Fitting a minibinder to the helices of a histidine kinase

A surface rich in leucine, valine and alanine poses a problem of shape. These side chains cannot form hydrogen bonds or salt bridges, so a partner must cover them closely while accommodating the charged groups around them. The target here, a sequence from a Bradyrhizobium signal transduction histidine kinase, presents such a site, made of helices and a short loop. All structures and effects described below come from computer prediction, and none has been confirmed by experiment.

Target sequence: MLTDEHFFRLQRTTACASDQLPLQASAESLRGFNEEAHEAIDAMAAVVADAQAGLNWVRVEPLALEELREVLDSIVNNGKRAADIVLRLRGFAKEVHKPGGVADH

Starting binder sequence: SLEKKRKTAEEFIEVTKEFIKVLREKAKTAKSPKERKQYLELIELLEEILDIVSKLPLTDEFAALYKDLIKAFRKIIKALQ

Here is the predicted structure of the unmutated complex.
Amino acid sequence: MLTDEHFFRLQRTTACASDQLPLQASAESLRGFNEEAHEAIDAMAAVVADAQAGLNWVRVEPLALEELREVLDSIVNNGKRAADIVLRLRGFAKEVHKPGGVADH
Amino acid sequence: SLEKKRKTAEEFIEVTKEFIKVLREKAKTAKSPKERKQYLELIELLEEILDIVSKLPLTDEFAALYKDLIKAFRKIIKALQ
């Protein structure tokens, strides 16, 4: 075990998919988690596609600044979406892992 | 490994800063105030990307994303020069 992040990532994945979910968790909760994880992956794929499309706009003359702006704006929006999803998934895992006697939700 | 993921994220940050630097040079030689503003808007978006990266955990999925973005951004930077 060389990294704490690798170990904690495995723990969080197991916690989100396992019996460490909140008491009211169900197969539907696991399904919602998986759907959000897929949406984060899709947002990341969109970021890559946007960046690759940016190459088309810097190769034209005159330089296609508005199109490049749209590409970067799309990267920002998809990056924010991926970040928001990941932070929600980490927050969910944090609530499942909470010590007893702390705030519920 | 976590060290590899950290280095990849740092490389993406460096490439993004290089992208900003090239755009600043373009803004200095812009032919009009409108064109200069367009370059400044691109810089603002890249600065938002840096802020997003600073808040993300170091995961395999984000490290893979950074590797692809590094490749694309380097090609864009080269084409701008």

The 81-residue binder meets the target mainly through its second and third helices. The second runs along the target from Leu65 to Lys80, while the third covers the stretch from Met44 to Val58. Each trial makes one edit to the current lead, initially the starting binder, and is judged against it.

In trial 1, F73I is predicted to be very harmful. The binder's Phe73, on the third helix, only grazes the target's Ile75, and isoleucine keeps no steady contact at all. Elsewhere, the binder's Gln38, Tyr39 and Ala72 lose contacts. The ring may help support the binding face, a job that a shorter, branched side chain could do less well.

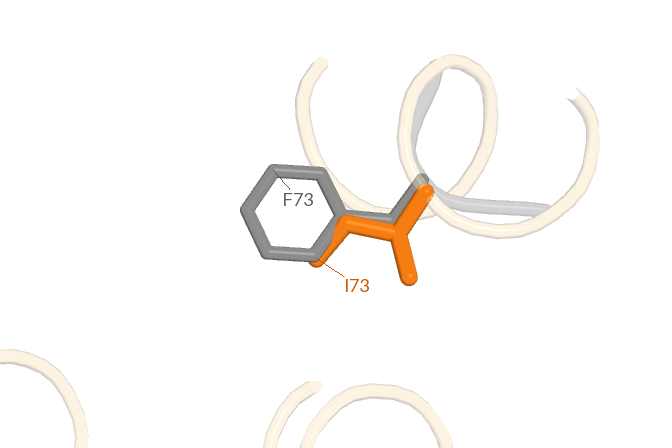
F73I, with the old binder laid onto the new pose and no target residue near enough to draw; close-ups show the old side chain in gray, the new in orange and target residues in blue. Dashes in these pictures mark polar contacts in a single prediction; some don't hold up in repeat predictions, and the text doesn't count them.

Trial 2, Q38Y, brings a large predicted loss. On the second helix, tyrosine rests against the target's Leu65 just as glutamine does. The binder's Glu41 gains a salt bridge to the target's Arg69, while its Leu45 loses that arginine and its Pro57 loses the target's Arg90. These mixed changes offer no clear cause.

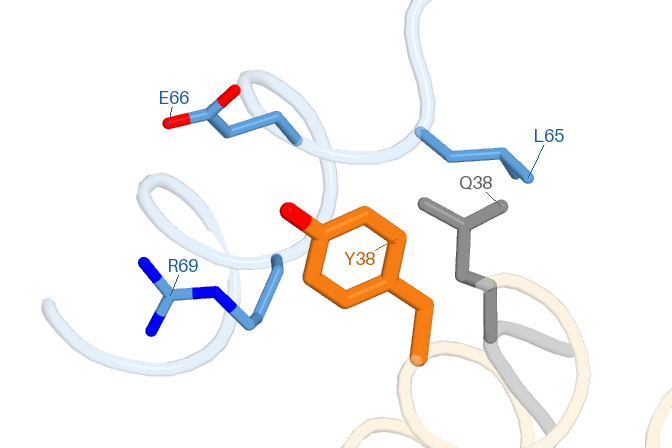
Q38Y with the target's Leu65, Glu66 and Arg69.

L65V, in trial 3, is predicted to be harmless but no improvement, so it is not kept. The binder's Leu65, on the third helix, lies against the target's Met44 and Val47. Valine retains both and adds Val48 as the pose shifts. This nonpolar patch seems to accept either aliphatic side chain.

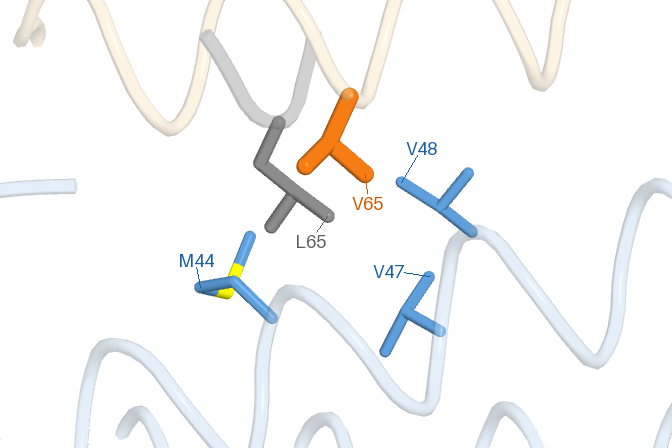
L65V with the target's Met44, Val47 and Val48.

With E35R, in trial 4, the binder is predicted to bind far more weakly. Its Glu35, on the second helix, just brushes the target's Leu65. Arginine makes fuller contact there, although the binder's Ile76 loses the target's Leu55. More contact at the edited position evidently need not improve the whole interface.

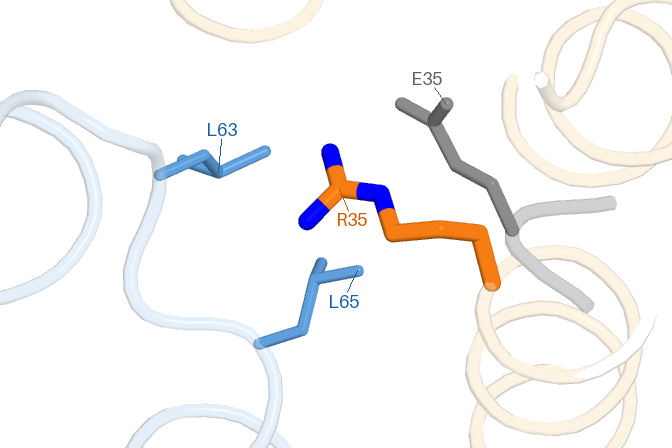
E35R with the target's Leu63 and Leu65.

Trial 5 makes L42A, a large predicted loss. The binder's Leu42 sits in the middle of the second helix against the target's Leu68, Arg69 and Leu72. With alanine, no reliable bound arrangement emerges. A methyl group probably leaves too much of this space unfilled.

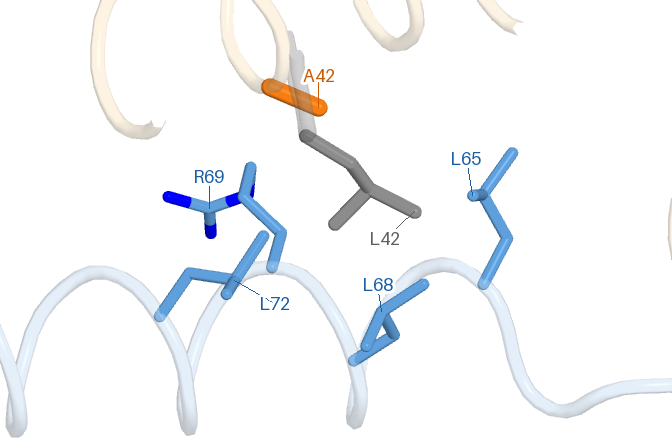
L42A with the target's Leu65, Leu68, Arg69 and Leu72.

E35M, in trial 6, is predicted to be strongly harmful. Methionine gives up the glutamate's light touch on the target's Leu65 and finds no lasting partner. Since arginine also fares badly, the negative charge may matter, perhaps within the binder itself, but the contacts do not show why.

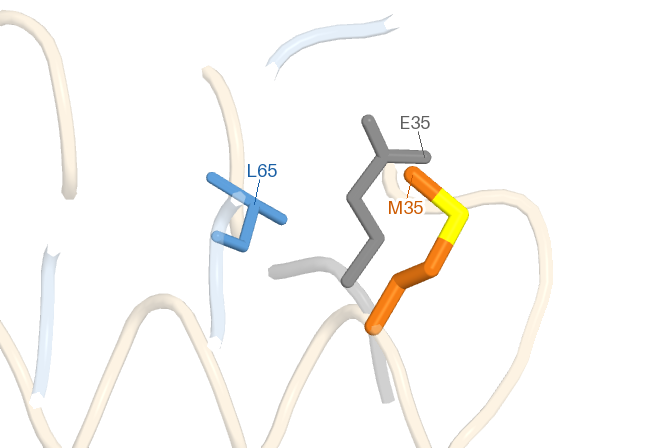
E35M with the target's Leu65.

In trial 7, F73W leaves predicted binding about the same and is not adopted. Tryptophan settles against the target's Leu72 and Ile75, where phenylalanine only grazes Ile75. Together with the isoleucine result, this suggests that a bulky aromatic ring suits the position, with no benefit from enlarging it.

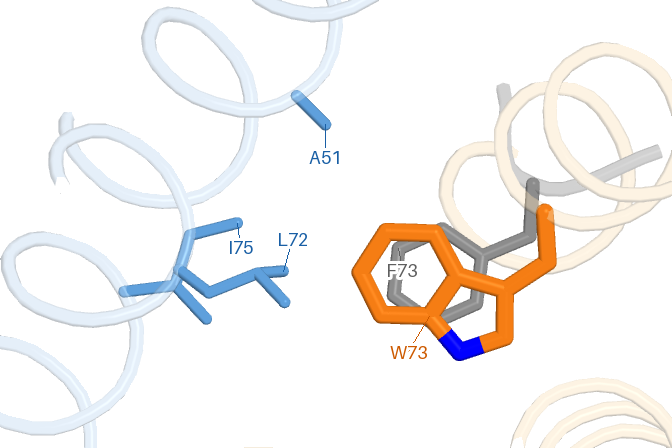
F73W with the target's Ala51, Leu72 and Ile75.

A large predicted loss follows L46F in trial 8. The binder's Leu46, on the second helix, meets the target's Leu72, whereas the phenylalanine variant cannot be placed on the target with confidence. Both side chains are hydrophobic, so the likely difficulty is fitting a broad, rigid ring into a leucine's space.

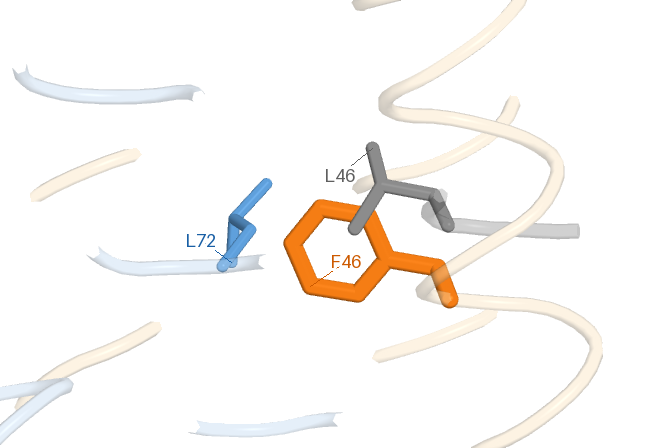
L46F with the target's Leu72.

Trial 9, L45W, is predicted to be very harmful. The binder's Leu45 nestles among the target's Arg69, Leu72, Asp73 and Val76, and tryptophan leaves the binding pose uncertain. Its indole may be too large to let the two helices lie close together.

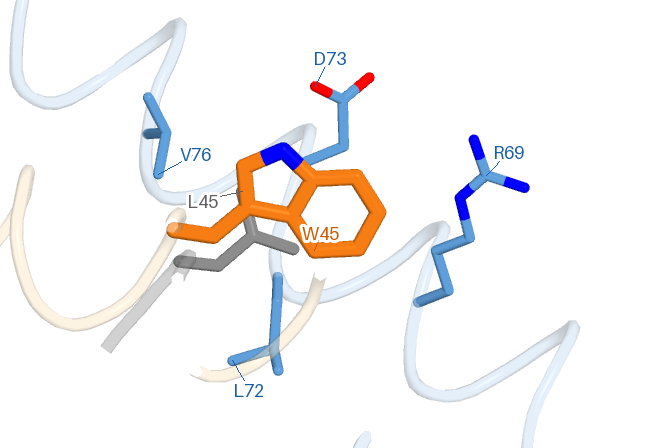
L45W with the target's Arg69, Leu72, Asp73 and Val76.

With A79R, in trial 10, the binder is predicted to bind more tightly. Its Ala79, near the end of the third helix, touches only the target's Val58. Arginine lies against the target's Val58 and Leu63, hydrogen bonds to the backbone of Val58 and Val60, and forms a salt bridge with the target's Glu61. This chemistry plausibly suits the place where a helix gives way to a loop, leaving backbone carbonyls available to a guanidinium group.

This variant becomes the current lead. It also loses the contact between the binder's Tyr39 and the target's Leu63, as several earlier variants do whether harmful or harmless, so that change alone explains little.

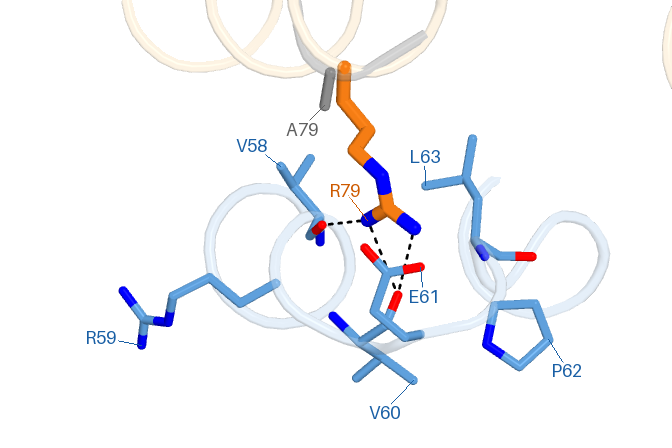
A79R, with the old binder laid onto the new pose, beside the target's residues Val58 through Leu63.

Trial 11, A64H, makes no appreciable predicted difference and is set aside. Neither alanine nor histidine holds a steady contact with the target from this spot on the third helix, which probably explains the tolerance.

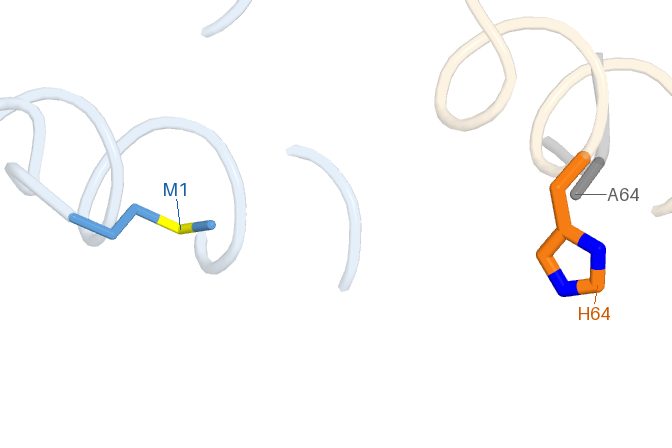
A64H with the target's Met1.

Trial 12 repeats L46F, now alongside Arg79, and the predicted loss is again large. The leucine's contact with the target's Leu72 once more gives way to an unreliable pose. The added bonds at the target's loop apparently cannot compensate.

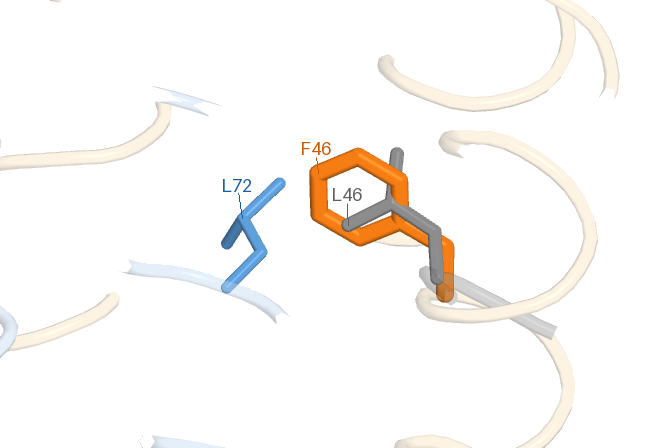
L46F in the Arg79 binder, with the target's Leu72.

R79K, in trial 13, is predicted to weaken binding. Lysine keeps the positive charge but merely skims the target's Val58, Arg59 and Val60, without the backbone hydrogen bonds or the salt bridge to the target's Glu61. Charge alone therefore seems insufficient: arginine's reach and its flat array of hydrogen bond donors probably matter too.

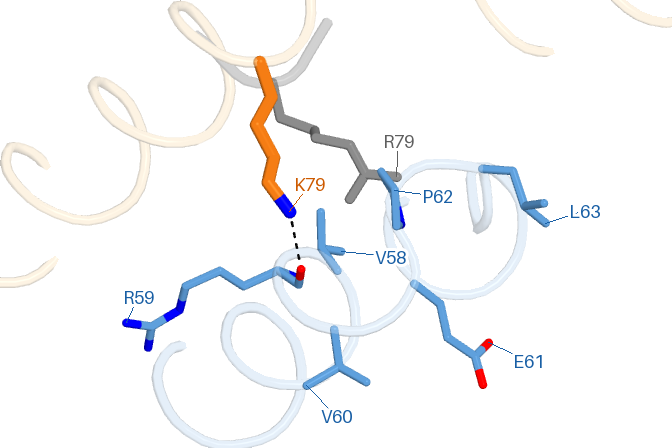
R79K with the target's residues Val58 through Leu63.

In trial 14, L42D is predicted to be severely harmful. In the current lead, the binder's Leu42 contacts the target's Arg69 and Leu72; with aspartate, no dependable pose is found. Although an acid might pair with the arginine, it removes nonpolar bulk and would probably be costly to bury beside the target's leucines.

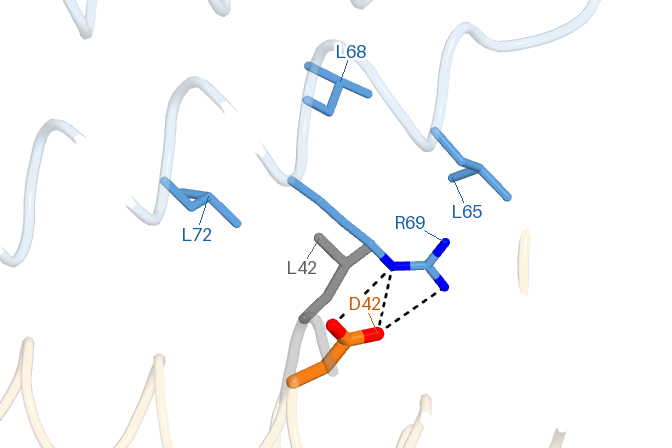
L42D with the target's Leu65, Leu68, Arg69 and Leu72.

The L42V variant of trial 15 is predicted to bind much more weakly. Valine touches the target's Leu68 and Arg69 but misses Leu72, and the binder's Phe62, Ala72 and Lys75 lose contacts as well. Alanine, aspartate and valine all fall short of leucine here, suggesting a need for both nonpolar character and enough length.

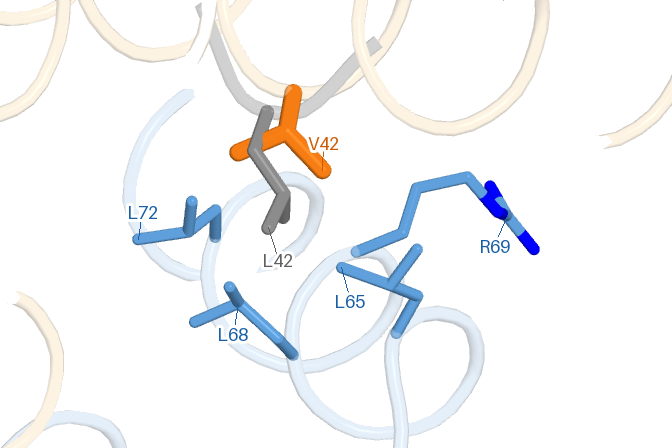
L42V with the target's Leu65, Leu68, Arg69 and Leu72.

K75Q, in trial 16, is predicted to be harmless, with no gain, and the current lead stands. Lysine and glutamine both lean on the target's Leu55 from the third helix. The contact probably uses the methylene groups they share, making the charge dispensable.

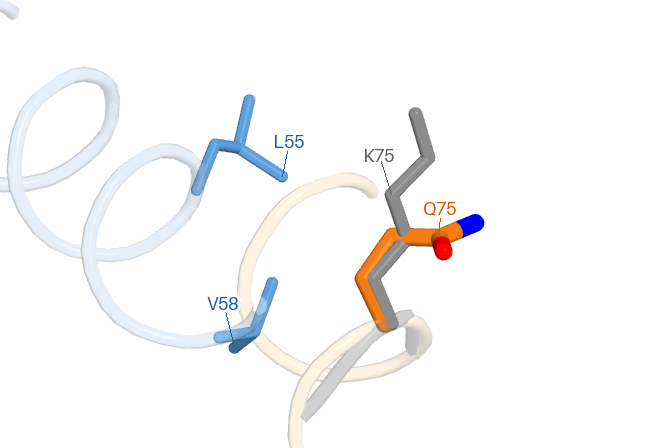
K75Q with the target's Leu55 and Val58.

Trial 17, D68A, yields a predicted gain and is carried forward. In the current lead, the binder's Asp68, on the third helix, lightly touches the target's Val48 and Ala51; alanine brushes only Ala51. Nearby, the binder's Leu65, Leu69 and Lys71 gain contacts with the target's Met44, Ile75 and Leu55, respectively. Removing a carboxylate from beside a nonpolar surface may let the helix settle better, and alanine also favors helical structure.

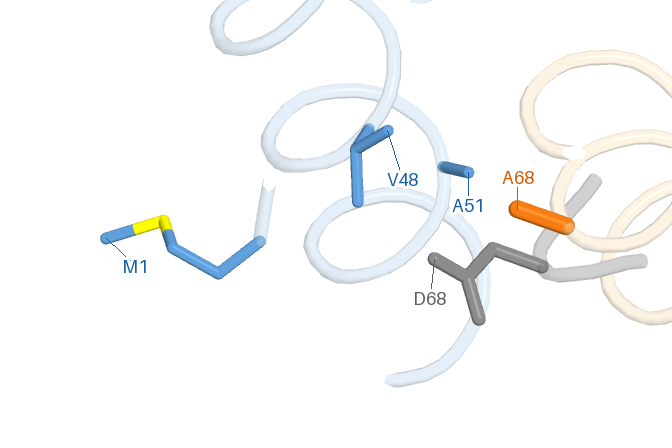
D68A with the target's Met1, Val48 and Ala51.

The best design carries A79R and D68A. It has a confidently modelled interface and is predicted to bind far more tightly than the starting binder.

Final binder sequence: SLEKKRKTAEEFIEVTKEFIKVLREKAKTAKSPKERKQYLELIELLEEILDIVSKLPLTDEFAALYKALIKAFRKIIKRLQ

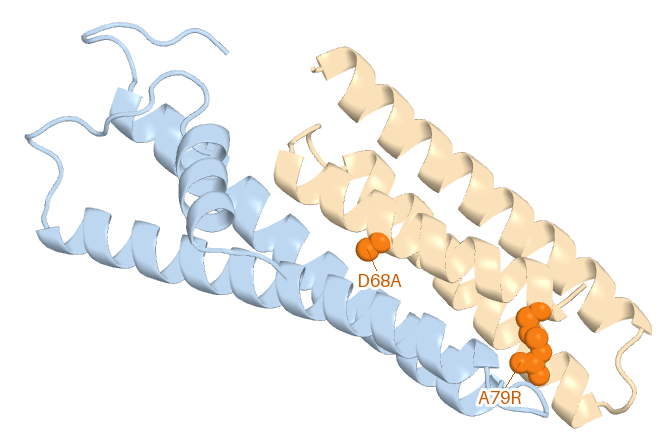
The final complex, with the target in pale blue, the binder in pale orange and the side chains changed by A79R and D68A as orange spheres.

For this target, the predictions favor a closely fitted aliphatic core. The binder's Leu42, Leu45 and Leu46 converge on the target's Leu72, and leucine is preferred over every replacement tried. The binder's Ile49 and Ile52 extend this packing past the target's Val76, and its Glu48 pairs with the target's Lys80, though these positions are untested. On the binder's third helix, the predictions favor arginine at 79 to engage the target's loop, alanine over aspartate at 68, and an aromatic ring at 73. Binder positions 64, 65 and 75 tolerate the substitutions tried.

The changes to avoid in the binder, by these predictions, are shorter or acidic side chains at 42, large rings at 45 and 46, isoleucine at 73 and lysine in place of Arg79. Its Glu35 and Gln38 are also best retained, although their contacts do not reveal why.